Interviewer: The target is a helix-turn-helix-domain containing protein from leotiomyceta, with the sequence: MAFTLYDATIVEAKLALASLDHILTEAEKHSNAASFPDARLYEDMNPLSFQVHAATRFAEKLVARLSGRESVEFEDEVVTFEDMHSRIRKAQELLEKADKDVVNQQGEEVAPTALPSAGTMDLPGKAFAMGAAVPNINFHLSMAYAILRKEGVPLGKKDFIMPFVGEYIVKMQ

The starting design is a 72-residue minibinder: SYYDSLSPGTQRQLRRMPPARARRLLRKYLEFYGKEEGLTPEEIEDMLEDAMAALEADRAETGDKIVDDDDW

Here is the predicted structure of the unmutated complex.
């Protein structure tokens, strides 16, 4: 079975969100967990709750584009751990609905693509997915990891990579 | 206003997001606060409108762009 755009995008996003959910679950075991949603790496950077919002927002944009539909804003805001887990579940449900054949077809379809700092360009779905959505999902996951590590949650690299190890190494043996 | 009571970091976060999202986030904060203080839904709406006015004034003064999708 060939590795396709679906595997590089939708599957990667599912694994990134699984990683995010896991590190949040580990963080909740910490006695100071209630303070973590507003924690940030530096005073002018956004907090953990924003990193979860942004990662899940880009996951929704990804699956919307590769499903041939308009993206939809999440209606609820993210403030608490409960909000963060709920948002992740909603984004995971959207990714689960993606059809592999549709995703691979939409990856080749050129359409007007709004890029926040660069304006609107005519790009194929694969260009948006690989150049914007996937990098942003991974960036905000990494920011969430770093914030939690700074707060003293005893996360290791294993906590981050295990979903990817499971999917790409264990399953493909 | 309620907005003026928020940390500088939270104020910056609100200034850089779309106004509709900022309104929803401020409402969620006010609902958490208001339940503990016994505020009515009407009082929360009044506080939200005052906070939104303060936010918009602060946006005009600072000149921050909406960068939600590019923010970190």
């Amino acid at each position: 079975m060939a590795f396709t755009l679906y595997d590089a995008t939708i599957v990667e996003a599912k694994l990134a969100l699984a990683s995010l959910d896991h590190i949040l679950t580990e963080a909740e075991k910490h006695s100071n967990a209630a303070s973590f949603p507003d924690a940030r790496l530096y005073e002018d950077m956004n907090p953990l709750s924003f990193q979860v919002h942004a990662a899940t927002r880009f996951a929704e944009k990804l699956v919307a584009r590769l499903s041939g539909r308009e993206s939809v804003e999440f209606e609820d805001e993210v403030v608490t751990f409960e909000d963060m887990h709920s948002r992740i579940r909603k984004a995971q449900e959207l990714l689960e609905k993606a059809d592999k054949d549709v995703v691979n077809q939409q990856g080749e379809e050129v359409a007007p693509t709004a890029l926040p700092s660069a304006g609107t360009m005519d790009l194929p779905g694969k260009a948006f997915a690989m150049g914007a959505a996937v990098p942003n999902i991974n960036f905000h996951l990494s920011m969430a990891y770093a914030i939690l590590r700074k707060e003293g949650v005893p996360l290791g690299k294993k906590d981050f990579i295990m979903p990817f190890v499971g999917e790409y190494i264990v399953k493909m043996q | 206003s309620y907005y003026d009571s928020l940390s500088p970091g939270t104020q910056r976060q609100l200034r850089r997001m779309p106004p509709a999202r900022a309104r929803r986030l401020l409402r969620k904060y006010l609902e958490f606060y208001g339940k503990e203080e016994g505020l009515t839904p009407e009082e929360i709406e009044d506080m939200l409108e005052d906070a939104m006015a303060a936010l918009e004034a602060d946006r005009a003064e600072t000149g921050d762009k909406i960068v939600d999708d590019d923010d970190w």

How does it sit on the target?

Designer: Every structure here is modelled, and every verdict on binding is a prediction drawn from that model, not a measurement. The binder makes contact in three places. On its first helix, R12 hydrogen-bonds to the backbone of target D44, and Q13 rests against target P47. On its second helix, R21, R24 and K28 form salt bridges with the target's acidic E77 and D83, while L25, Y29 and F32 lie against target E77, V79 and T80.

The binder ends in an acidic tail. Its D69 pairs with target K61, D70 meets target P116 and S117, and D71 hydrogen-bonds to target N46. The terminal W72 nestles against target M45 and F139.

Interviewer: What does Y29F, on the binder's second helix, do?

Designer: The predicted effect is strongly negative. Y29 lies against target V79, but with phenylalanine the binder cannot be placed reliably at all. Only a hydroxyl is removed, and the starting contacts don't explain why it matters so much. The starting design remains the running best.

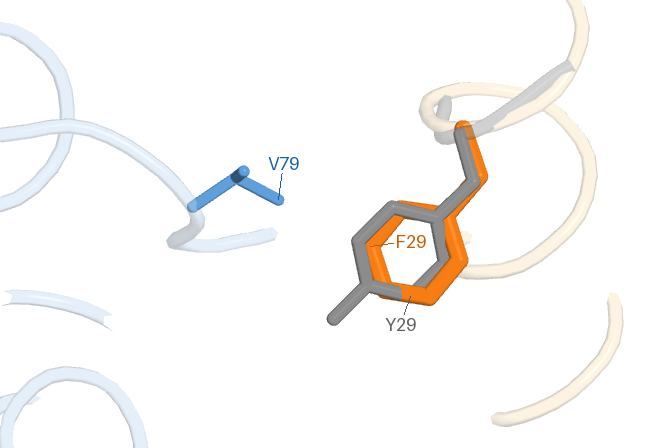
Y29F is laid onto the earlier pose beside target V79, with the old side chain gray, the new one orange and the target's residue blue. Throughout, dashed lines are the polar contacts of just the one model drawn; the description keeps to bonds found in a majority of the models.

Interviewer: And K28R with F32V, on the same helix?

Designer: That pair is predicted to be highly beneficial, and both swaps enter the running best. Arginine keeps the lysine's salt bridge to target D83 and its contact with E77 and V79, though not its hydrogen bond to the E77 backbone. The smaller valine only grazes target V79 and T80, where phenylalanine leaned on T80. Binder Y29 also gains a hydrogen bond to target D38. Arginine's broad charged group may suit this acidic patch, or less bulk may help the helix settle, but neither swap can be credited alone.

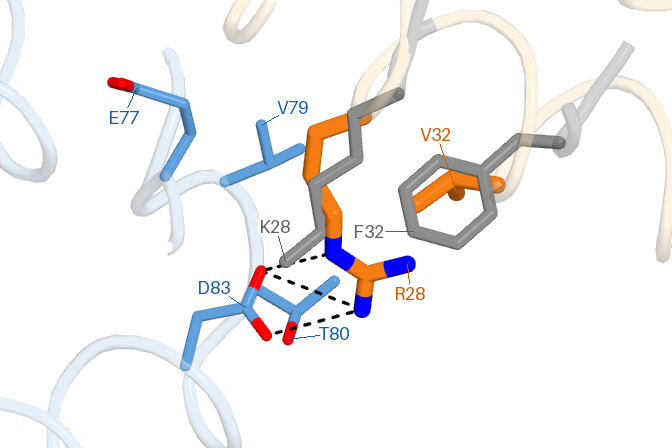
K28R and F32V are shown with target E77, V79, T80 and D83.

Interviewer: How do D68Y and D70S fare together in the tail?

Designer: They have a large negative predicted effect. Binder D68 brushes target F50, whereas the tyrosine finds no lasting partner, and serine gives up D70's contact with target P116. Binder D71 also leaves target N46 for H53 and R57. Removing two negative charges seems to rearrange the tail, though their shares can't be separated.

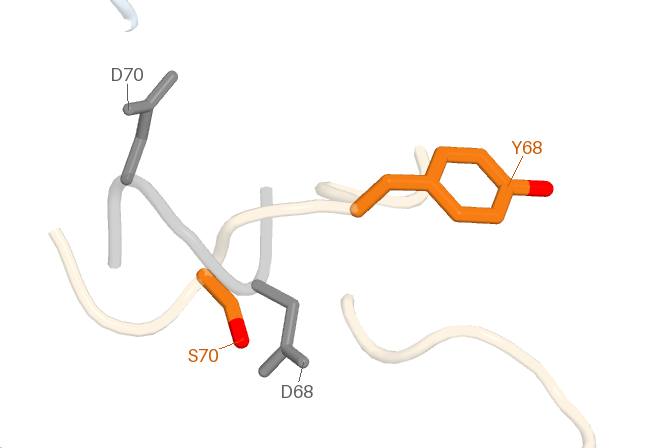
D68Y and D70S are shown with the old binder laid onto the new pose and no target residue near enough to draw.

Interviewer: What about D64E, earlier in that loop?

Designer: It is predicted to be deleterious. Neither side chain has a stable contact with the target, and the charge is unchanged. The hydrogen bond from binder D71 to target N46 disappears, but how a slightly longer side chain would cause that is unclear.

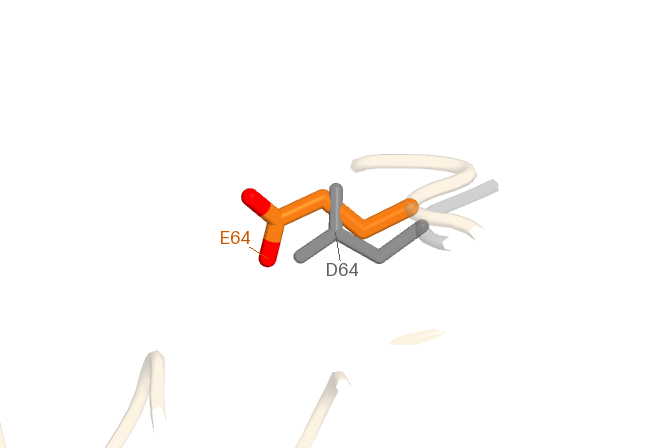
D64E is shown with no target residue close enough to draw.

Interviewer: What happens with R12Y, on the first helix?

Designer: The prediction is sharply negative. Tyrosine still touches target D44 but loses arginine's hydrogen bond to its backbone. The binder shifts, and the tail's links to target K61 and N46 break. A long, flexible hydrogen-bond donor here may help position the whole binder.

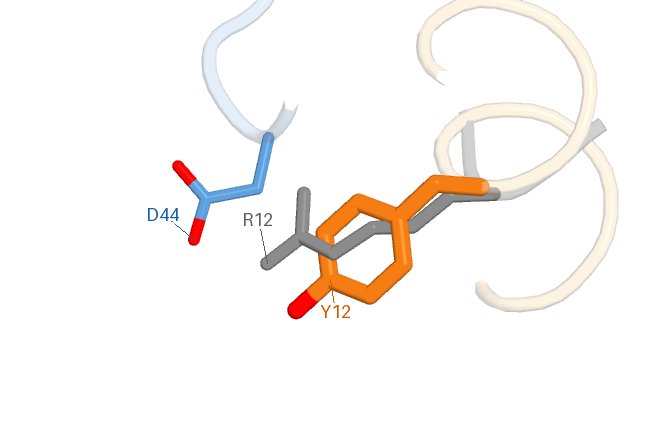
R12Y is shown beside target D44.

Interviewer: And the candidate combining R21H and D70W?

Designer: It is predicted to be strongly deleterious. Binder R21 lies against target H53 and forms a salt bridge with E77, while the shorter, mostly uncharged histidine offers just a hydrogen bond to E77. At position 70, tryptophan contacts target F58 in place of P116, and binder W72 loses its hold on target Q51 and F139. Either swap could be responsible.

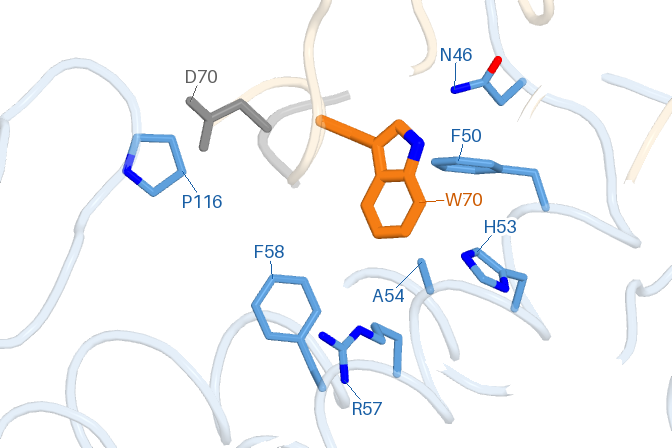
D70W is shown among target residues including F50, R57, F58 and P116.

Interviewer: What comes of L25R with R28L?

Designer: The predicted effect is heavily negative, and no dependable bound arrangement emerges. In the running best, L25 rests on target E77 and R28 pairs with target D83. Leucine cannot form that salt bridge. Since the binder's overall composition is unchanged, the placement of charge and hydrophobic bulk appears to matter.

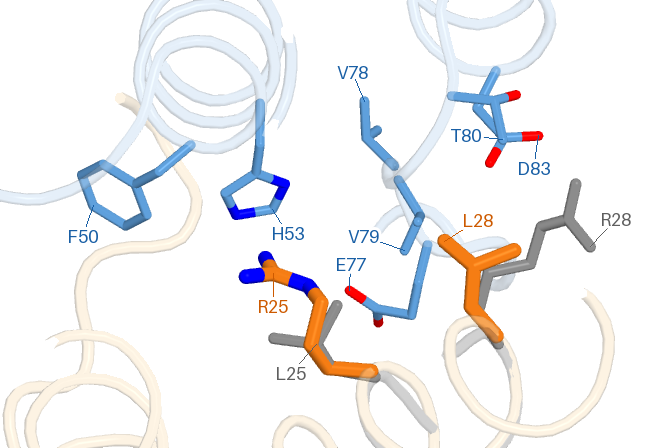
L25R and R28L are laid onto the earlier pose near target residues including E77, V79 and D83.

Interviewer: How about D70N on its own?

Designer: This swap is predicted to be very deleterious. Asparagine has nearly aspartate's shape without its charge, yet the contact with target P116 fades to a light touch, alongside R57 and K61. The pose moves, binder D69 loses target K61, and binder D71 loses target N46. That suggests the charge at position 70 helps keep the tail aligned.

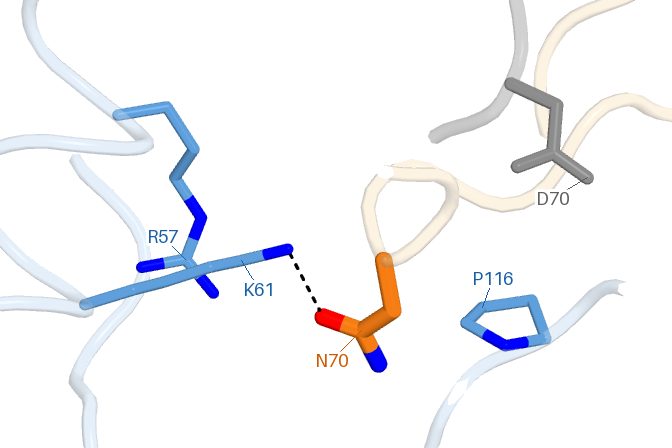
D70N is shown with target R57, K61 and P116, the old binder laid onto the new pose.

Interviewer: And its neighbor, with D71E?

Designer: A large negative effect is predicted. Aspartate hydrogen-bonds to target N46, while glutamate holds on to nothing consistently, and binder W72 loses its backbone hydrogen bond to target Q51. The charge is the same, so side-chain length is the likely issue.

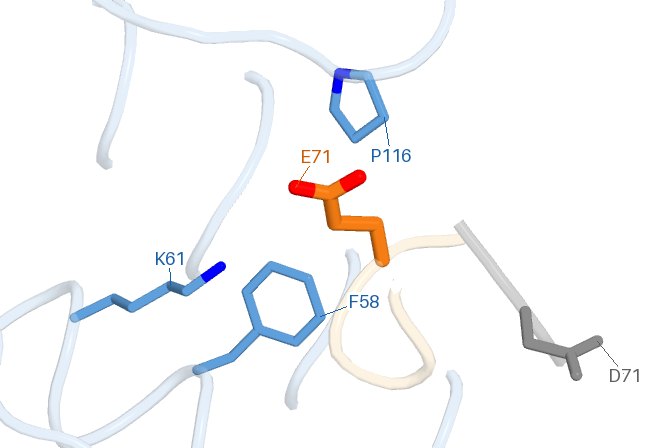
D71E is shown with target F58, K61 and P116, the old binder laid onto the new pose.

Interviewer: What does Q13M do on the first helix?

Designer: Its predicted effect is positive, so it joins K28R and F32V in the running best. Glutamine rests on target P47, and methionine extends that contact to N46 and F50. A flexible, nonpolar side chain plausibly fits the proline and phenylalanine rings better than an amide does. The gain comes despite the loss of binder Y29's hydrogen bond to target D38.

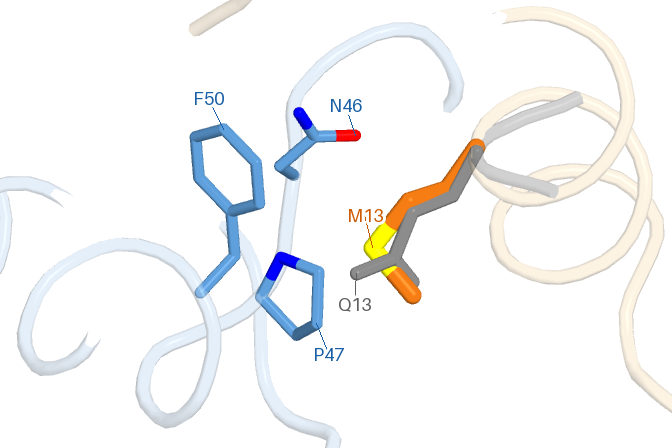
Q13M is shown with target N46, P47 and F50.

Interviewer: How does D70V compare with that running best?

Designer: It is predicted to be severely deleterious. Binder D70 sits against target P116 and hydrogen-bonds to both the backbone and side chain of S117. Valine's side chain can make neither bond, and it lies against target A54, R57 and F58 instead. The pose changes, and binder W72 trades target M45 for L115 and P116. The new nonpolar contacts apparently don't compensate.

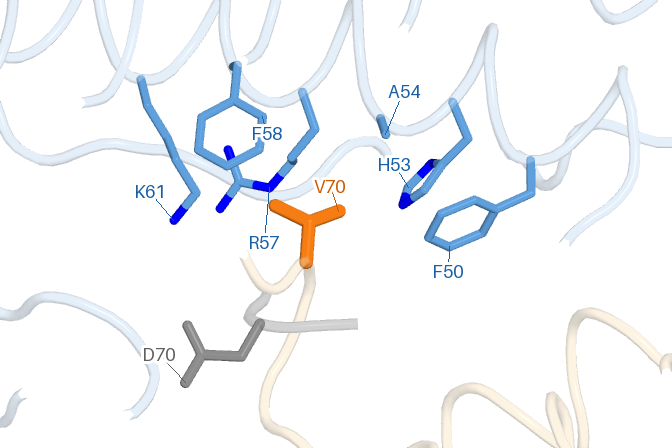
D70V is shown near target residues including A54, R57 and F58, the old binder laid onto the new pose.

Interviewer: And D69L?

Designer: The predicted effect is negative. Aspartate touches target F58 and forms a salt bridge with K61, whereas leucine moves to F50. The binder shifts, and the tail loses its hydrogen bonds to target N46 and the S117 backbone. The charge pair probably helps hold the neighboring residues in place.

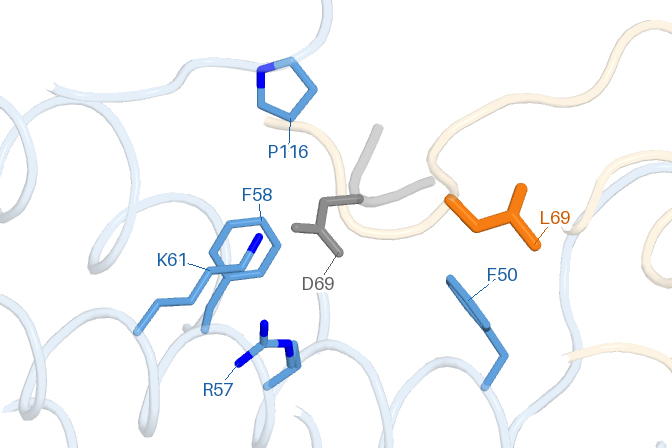
D69L is shown with target F50, R57, F58, K61 and P116.

Interviewer: What about R24A together with Y29E?

Designer: That candidate is predicted to be highly deleterious, and it has no trustworthy placement on the target. Alanine cannot make R24's salt bridge to target E77, and glutamate replaces the ring lying on target V79 with a negative charge near an acidic surface. Both are plausible costs, but their effects can't be told apart.

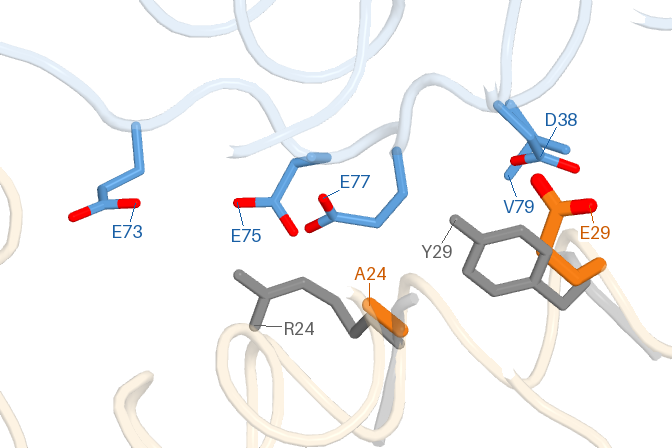
R24A and Y29E are laid onto the earlier pose with target D38, E73, E75, E77 and V79.

Interviewer: How does L25I fare?

Designer: It has a negative predicted effect. Both isomers rest against target E77, but binder V32 loses contact with target T80. Isoleucine branches closer to the backbone and may alter how the helix sits, though the contacts offer little further explanation.

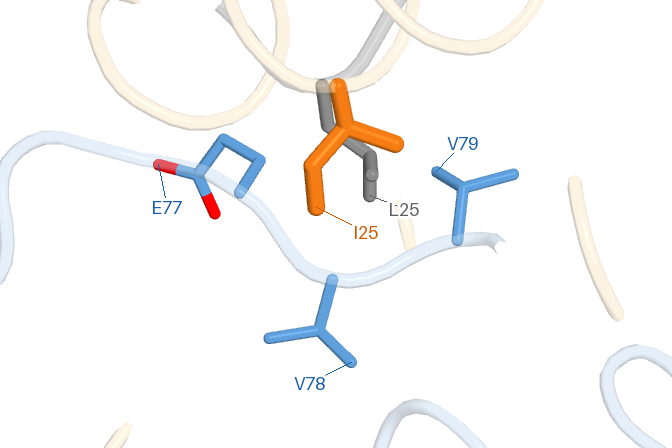
L25I is shown with target E77, V78 and V79.

Interviewer: And R21A with D71L?

Designer: Together they are predicted to be strongly deleterious, leaving the binder's position uncertain. Alanine cannot reproduce R21's bonds to target H53 and E77, nor leucine D71's hydrogen bond to target N46. Polar links in two separate regions go at once, so neither swap takes all the blame.

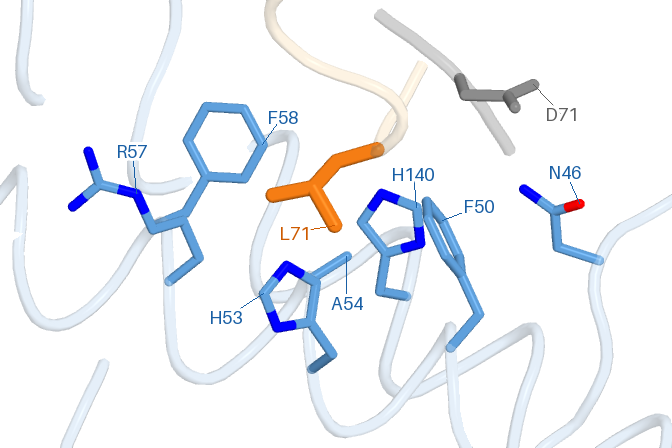
D71L is laid onto the earlier pose near target residues including N46, F50 and H53.

Interviewer: What happens with G9D and W72Q?

Designer: The predicted effect is large and negative. Aspartate at binder position 9 presses against target R40 and E43, which glycine only skims. Glutamine at 72 reaches target N46 and F50 but gives up tryptophan's contacts with M45 and F139, and the tail's bonds to target K61 and the S117 backbone go too. Losing the large aromatic anchor is a reasonable explanation, although G9D may contribute.

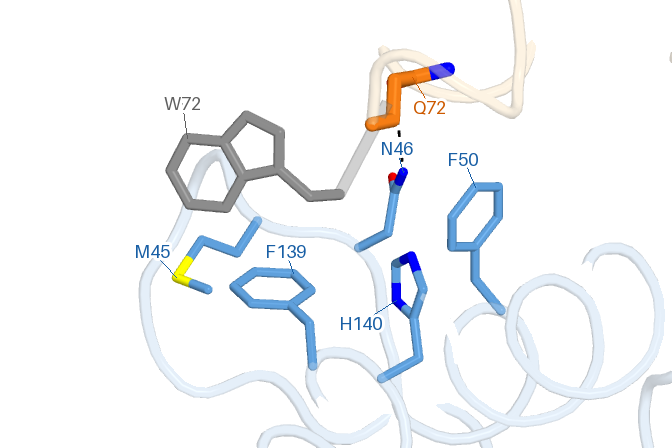
W72Q is shown with target M45, N46, F50, F139 and H140.

Interviewer: What about R12F?

Designer: It is predicted to be very deleterious. Phenylalanine hardly reaches target D44 and cannot supply arginine's hydrogen bond to its backbone. As with tyrosine, the binder shifts, and its D69 and D71 lose their bonds to target K61 and N46. Both aromatic swaps point to a positioning role for arginine.

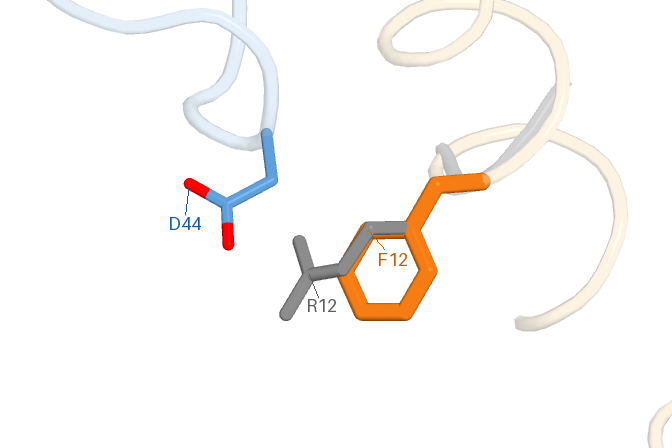
R12F is shown beside target D44.

Interviewer: Which design is best overall?

Designer: The one carrying K28R, F32V and Q13M. Their combined predicted effect against the start is strongly positive, and the interface is modelled with confidence. Its sequence is: SYYDSLSPGTQRMLRRMPPARARRLLRRYLEVYGKEEGLTPEEIEDMLEDAMAALEADRAETGDKIVDDDDW

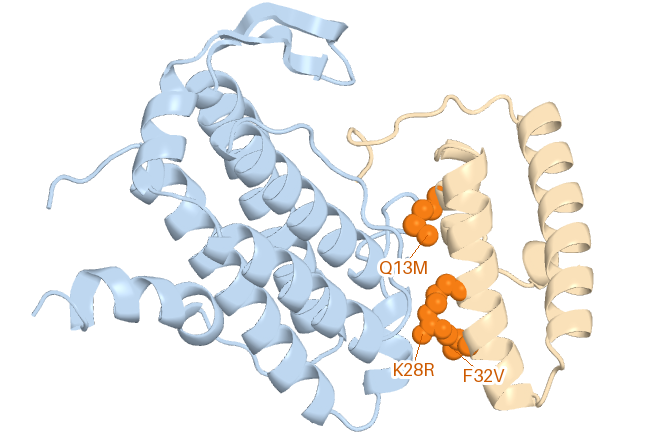
The whole final complex has the target in pale blue and the binder in pale orange, with the side chains changed by Q13M, K28R and F32V as orange spheres.

Interviewer: So what does this target want from a binder?

Designer: On the first helix, the predictions favor arginine at 12, bonding to the backbone of target D44, and methionine at 13, covering target P47 and F50. On the second, they favor arginines at 21, 24 and 28 facing target E77 and D83, with leucine at 25, tyrosine at 29 and valine at 32. The evidence for 21, 24, 28 and 32 comes only from paired swaps. In the tail, they favor aspartates at 69, 70 and 71 for target K61, S117 and N46, then tryptophan at 72, also changed only in a pair, against target M45 and F139.

They disfavor aromatic rings at binder position 12, stripping arginines from the second helix, and neutralizing the tail's aspartates. Even conservative swaps deserve caution, since Y29F, L25I, D64E, D70N and D71E are each predicted to be deleterious.